Engineer: What is the target, and where does the binder sit?

Analyst: It is a hemerythrin-like domain-containing protein from Actinomycetes, possibly a single domain of it. The site is mostly helical, with nonpolar side chains and glycines bordered by charged residues. Every structure and outcome here is computed, and none rests on a binding measurement.

Engineer: The target sequence is: MAQSKEEDDVLVLTAEGVAHIMTGSAAGESGNLSVGEVLERDHHRIDGYFETFAQSLSGEGPIDAEAFSTGAAGLRHHIYVEEVLHFPAMKAGGLMGPVFVMLREHGELWDRMDEIAAKLDAGASADEIAAVWKALEDGLEAHNDKEEKILYPAGDDLLTDDLGEEILETLANPDIPEGWTCEMSGRS

The starting design, a 66-residue minibinder, is: MSRKERRERIADLLSRIPDTWDRLVRIIRSGDANSEETIKEIEQLIDDLILLILALPYEIRRLRRR

Structure prediction before any mutation:
Amino acid sequence: MAQSKEEDDVLVLTAEGVAHIMTGSAAGESGNLSVGEVLERDHHRIDGYFETFAQSLSGEGPIDAEAFSTGAAGLRHHIYVEEVLHFPAMKAGGLMGPVFVMLREHGELWDRMDEIAAKLDAGASADEIAAVWKALEDGLEAHNDKEEKILYPAGDDLLTDDLGEEILETLANPDIPEGWTCEMSGRS
Amino acid sequence: MSRKERRERIADLLSRIPDTWDRLVRIIRSGDANSEETIKEIEQLIDDLILLILALPYEIRRLRRR
């Protein structure tokens, strides 16, 4: 429970300028953040929006659908970068099994985000959203922990400098091709 | 990563398996194993075990040598 919303707020600003901040760190330090460390900071940025949404579900005020939408867009983009750039390198490097588990979890997370978005669009109450939100929140925590402890360090072993740079540039540019969905979405 | 660092990672991954296993056993023994929330937690812990076990061959191959 150590990470705070204040770290997430810093990461929100940092994630928008990921490649920019990496350059600044190199200019001011002898070491750079690894691709895995930047991906983990992106997790914290996304978590911050989701924490704001969660607080609005438990409060007496209106549900903060914009916080959810912003967090979900961030998570979908994060998943995109992983599935098109990071995970293919991990599979080629001998981590096909772990990548398959991550792909299944991406599909589950994607589907839960779709479900919450549909409920918000339909004007659902906080109580009607709570169970799906808990599933997403718990699933994302466990998913991120596995990536941060296992996949991201392995990626730092495996990634070439060129691919690492491409991953960071793509993280900094939050566009996803129109119509793209993660590989295992739609399975529920 | 150095070989020493790799050995420490392997030991760390190995140490997480019994911790995850013990948590799973405790939930099955003590909880309402039939509630939807409990079943989802069990499924997540099993996925955690699967990923830990599947990462070990990769880590062990990186010890190969020389």

The first step is Leu51Phe. In the binder's second helix, Leu51 lies against target Pro98, Val101, Met102, Lys146, Ile150 and Leu151. What happens?

Analyst: The mutation is predicted to strengthen binding greatly, and this becomes the parent sequence. Phenylalanine meets the same residues, so its larger ring probably fills this mostly nonpolar pocket more completely.

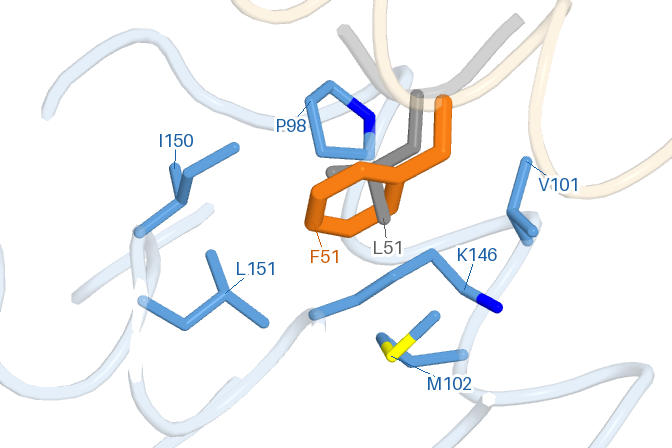
Leu51Phe, with the old side chain gray, the new one orange, and target residues including Pro98, Met102 and Ile150 blue. Each close-up shows one of several predicted models, with close polar atoms joined by dashes; the discussion ignores those that don't recur across predictions.

Engineer: What about Leu54Val? Leu54, a turn further along, rests on target Gly97 and Pro98.

Analyst: That design is expected to be a much weaker binder. It has no reliable modelled placement, so any reason is tentative, but valine's branch near the backbone may crowd the target.

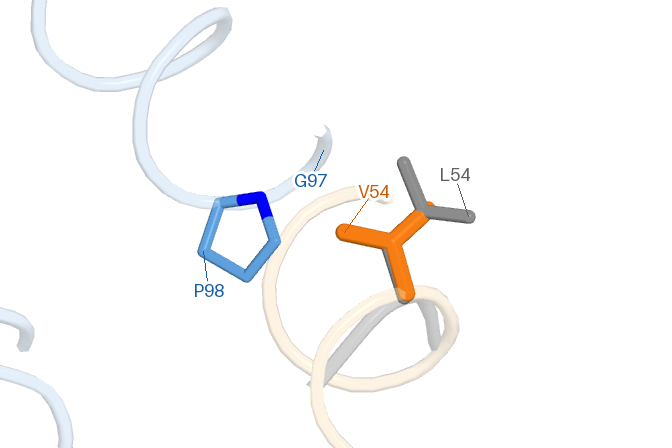
Leu54Val beside target Gly97 and Pro98.

Engineer: And Lys40Arg + Phe51Leu? Binder Lys40 forms a salt bridge with target Glu108, near the like-charged Arg112, and Phe51 occupies the pocket.

Analyst: The pair is predicted to bind worse. Arg40 finds no lasting partner, and binder Gln44 loses its hydrogen bond to target Glu105. Leu51 keeps the pocket contacts with less bulk. Either mutation could contribute.

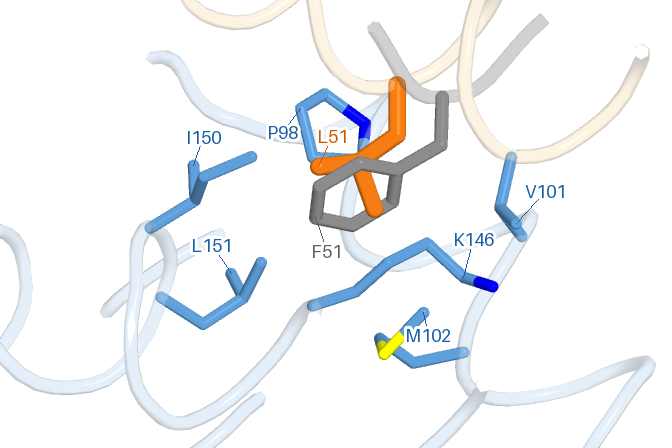
Phe51Leu among target Pro98, Val101, Met102 and Ile150.

Engineer: Tyr58Trp? Later in the second helix, Tyr58 touches target Leu95, Ala154 and Leu158.

Analyst: Predicted binding is about the same, so the parent sequence stays. Tryptophan keeps those contacts, reaches target Gly94 and hydrogen-bonds to the backbone of Gly93. Either ring seems to cover this patch adequately.

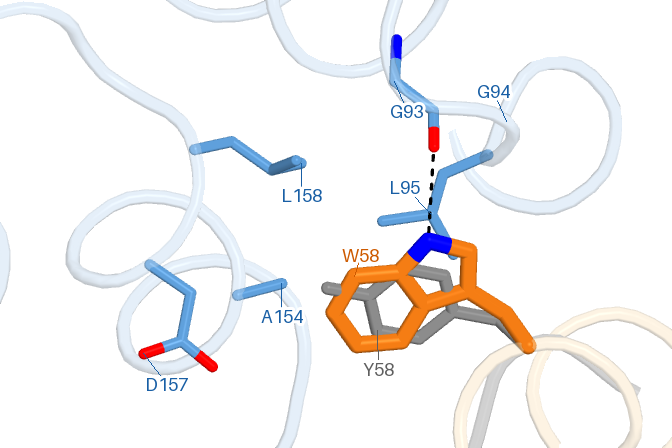
Tyr58Trp near target Gly93, Leu95, Ala154 and Leu158.

Engineer: How does Leu54Ile fare, replacing the leucine on target Gly97 and Pro98?

Analyst: It is predicted to weaken binding sharply, again without a trustworthy placement. Isoleucine is leucine's size but branches like valine, which suggests that shape near the backbone matters.

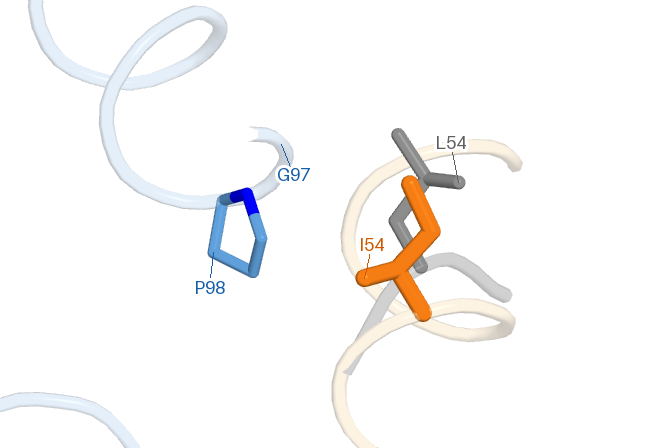
Leu54Ile beside target Gly97 and Pro98.

Engineer: Then Tyr58Val, removing the ring from target Leu95, Ala154 and Leu158?

Analyst: This variant is predicted to bind far worse. Of those residues, valine reaches only Leu95. Since tryptophan is tolerated, the patch probably needs a large side chain to span it.

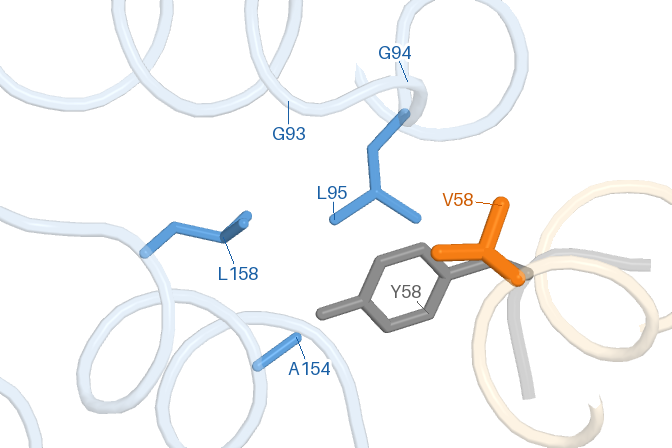
Tyr58Val with target Leu95, Ala154 and Leu158.

Engineer: What of Lys40Tyr + Asp47Thr? Lys40 pairs with target Glu108. Binder Asp47 touches target Val101 and forms a salt bridge with Arg104, close to the like-charged Glu105.

Analyst: Together they are predicted to weaken binding. Tyr40 lies against target Ala135 and hydrogen-bonds to its backbone, while Thr47 only grazes its neighbours. Losing the salt bridges may be the cost, though the mutations' shares are unknown.

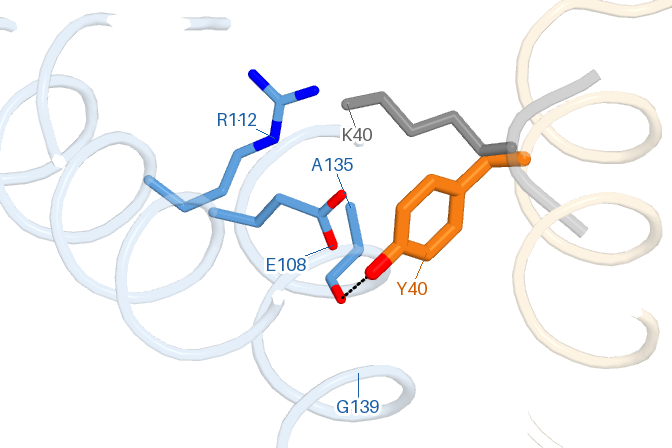
Lys40Tyr with target Glu108, Arg112 and Ala135.

Engineer: Glu37Asn? Glu37, early in the second helix, just brushes target Lys134.

Analyst: Binding is predicted to be essentially unchanged, and the mutation is not kept. Asparagine makes no persistent contact, and there was probably little to lose.

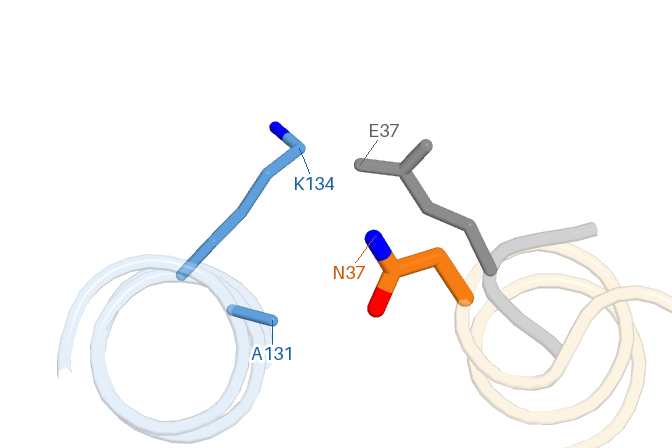
Glu37Asn near target Ala131 and Lys134.

Engineer: And Leu54Gly, at the leucine that rests on target Gly97 and Pro98?

Analyst: The result is expected to be a much stronger binder and becomes the parent sequence, retaining Phe51. Glycine hardly touches the target, but binder Ile50 now reaches target Gly97, and Tyr58 regains a hydrogen bond to target Asp157. Space here seems tight: leucine is tolerated, early branching is not, and having no side chain may let the helix settle closer.

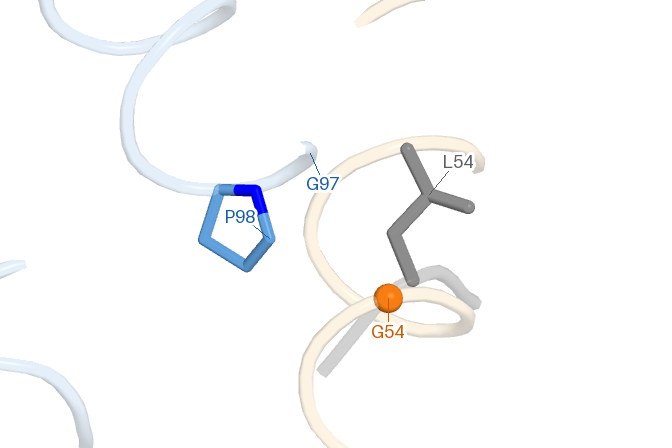
Leu54Gly beside target Gly97 and Pro98.

Engineer: Leu13Trp + Asp47Ile? Leu13, in the binder's first helix, touches target Ile150. Asp47 meets target Val101 and pairs with Arg104.

Analyst: A far weaker binder is expected. Trp13 still touches Ile150, and Ile47 contacts Val101 and Arg104 but cannot form a salt bridge. The Ile50 contact and Tyr58 hydrogen bond just gained disappear. Added bulk, lost charge or both may be responsible.

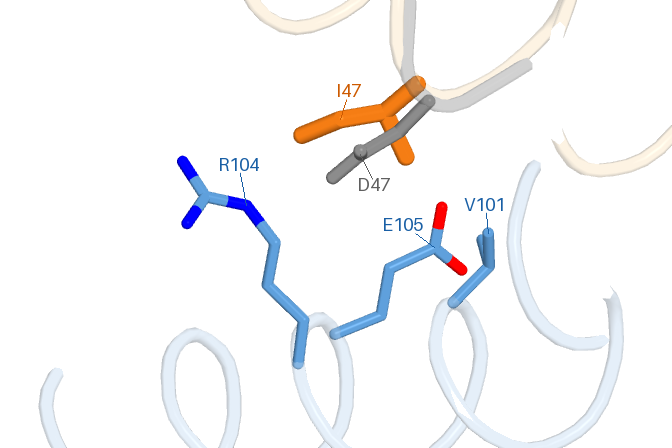
Asp47Ile with target Val101, Arg104 and Glu105.

Engineer: What does Ala55Phe do? Binder Ala55 only skims target Leu95, Pro98 and Ile150.

Analyst: It leaves predicted binding about level and is not carried forward. The ring presses against those residues plus target Leu151 and Ala154. However, Phe51 loses touch with Leu151 and Tyr58 loses its hydrogen bond, so gains and losses may cancel.

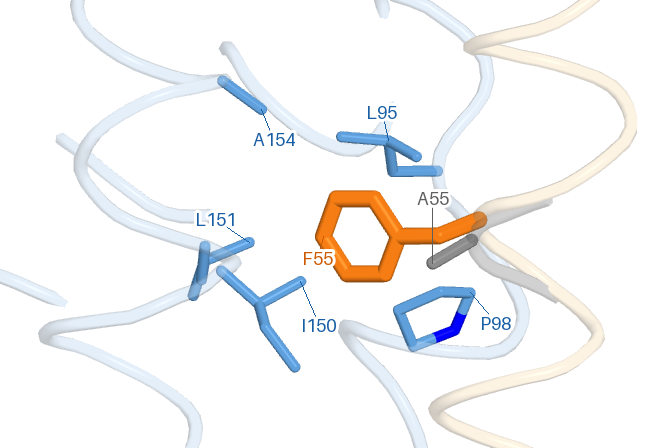
Ala55Phe among target Leu95, Pro98, Ile150, Leu151 and Ala154.

Engineer: Leu13Gln, changing the leucine against target Ile150?

Analyst: That is predicted to weaken binding. Glutamine keeps the contact, but a polar amide is probably a poorer partner for isoleucine. Binder Arg9 also comes off target Pro153.

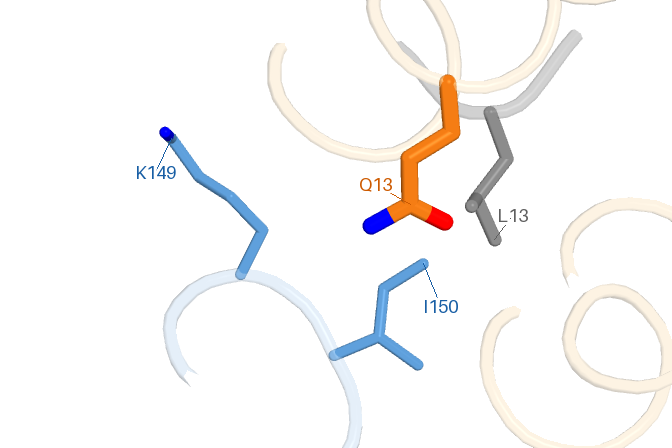
Leu13Gln near target Lys149 and Ile150.

Engineer: And Phe51Leu alone, at the ring in the pocket between target Pro98 and Leu151?

Analyst: The design is predicted to bind worse. Leucine keeps the other pocket contacts but falls short of Leu151. This step isolates the mutation, supporting the idea that the pocket prefers the larger ring.

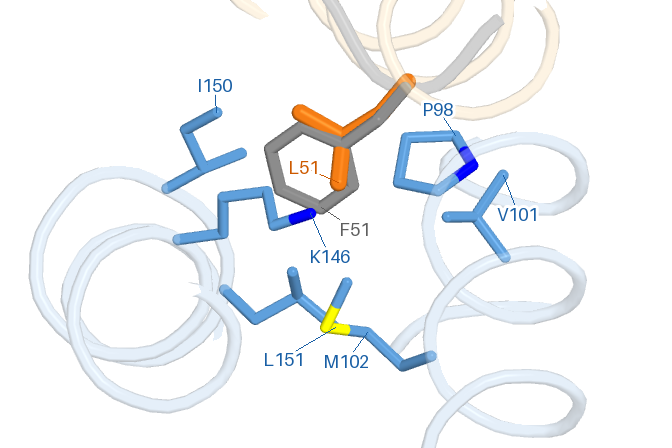
Phe51Leu with target Pro98, Met102, Ile150 and Leu151.

Engineer: Arg9Tyr? In the first helix, Arg9 hydrogen-bonds to the backbone of target Lys149 and lies along Ile150 and Pro153.

Analyst: Expect a weaker binder. Tyrosine touches Lys149 and Ile150 but gives up the hydrogen bond and Pro153, and binder Arg6 loses its salt bridge to target Asp157. Arginine's flexible reach likely suits this edge better.

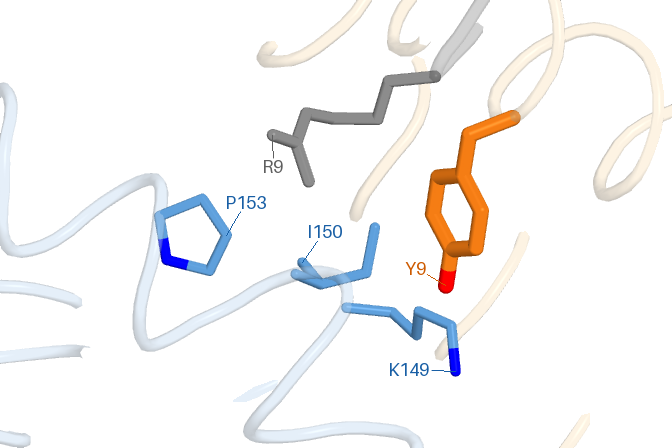
Arg9Tyr with target Lys149, Ile150 and Pro153.

Engineer: How about Ile50Gln? Binder Ile50 sits against target Gly97 and Val101.

Analyst: Binding is predicted to weaken. Glutamine makes only a glancing contact with Val101, and the hydrogen bonds from Arg9 and Tyr58 are lost. Isoleucine's nonpolar surface may help hold the binder in register.

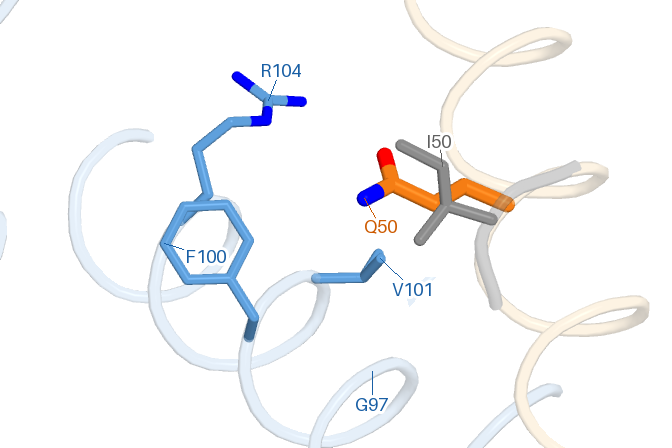
Ile50Gln near target Gly97, Phe100 and Val101.

Engineer: Phe51Tyr, adding a hydroxyl to the ring that touches target Pro98, Val101, Met102, Lys146, Ile150 and Leu151?

Analyst: It is predicted to bind worse. Tyrosine hydrogen-bonds to the backbone of Lys146 but loses Leu151. The bond may not repay burying a polar group in a greasy pocket.

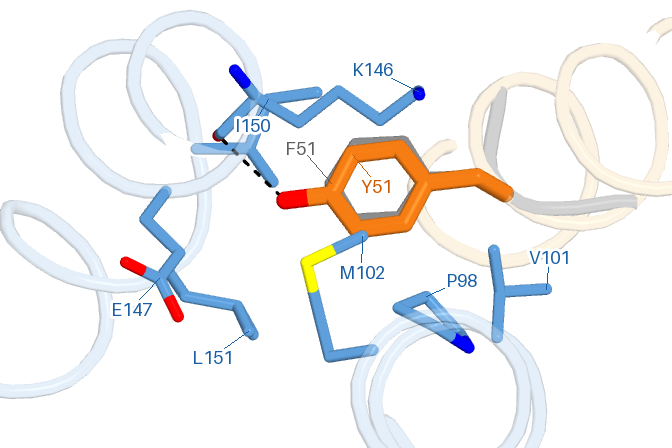
Phe51Tyr with target Met102, Lys146, Ile150 and Leu151.

Engineer: And Asp12Tyr + Ile39Arg? Neither Asp12, in the first helix, nor Ile39, in the second, has a steady contact with the target.

Analyst: The combination is predicted to strengthen binding and becomes the parent sequence. Tyr12 hydrogen-bonds to target Asp145 and lies against Lys149 and Ile150, while binder Arg16 loses its salt bridge to Asp145. Arg39 still has no stable target contact. The new ring is a plausible cause, but neither mutation appears alone, so the credit remains uncertain.

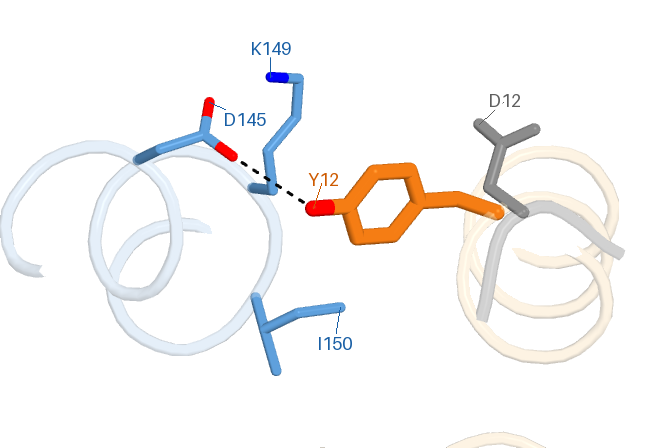
Asp12Tyr with target Asp145, Lys149 and Ile150.

Engineer: Which design is best overall?

Analyst: The one carrying Asp12Tyr + Ile39Arg + Leu51Phe + Leu54Gly. It is expected to be a much stronger binder than the starting design, and its interface is modelled with confidence.

Its sequence is: MSRKERRERIAYLLSRIPDTWDRLVRIIRSGDANSEETRKEIEQLIDDLIFLIGALPYEIRRLRRR

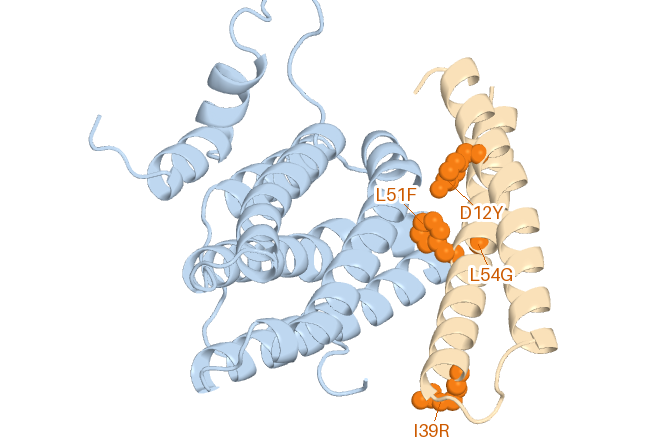
The final complex, with the target pale blue, the binder pale orange and the side chains that differ from the start as orange spheres.

Engineer: So what does this target want from a binder?

Analyst: The predictions favor a nonpolar core with phenylalanine at binder position 51, in the pocket lined by target Pro98, Val101, Met102, Lys146, Ile150 and Leu151. They favor glycine at 54, opposite target Gly97 and Pro98, and a large aromatic at 58, across target Leu95, Ala154 and Leu158. Nonpolar Ile50 and Leu13 cover target Val101 and Ile150.

At the rim, they favor keeping binder Arg9 and, less certainly, Asp47 paired with target Arg104. Binder Tyr12 beside target Asp145 is supported only in combination with Arg39. They disfavor valine or isoleucine at 54, valine at 58, leucine or tyrosine at 51, tyrosine at 9, and glutamine at 13 or 50. Extra contacts alone, as with Trp58 or Phe55, bring no predicted gain.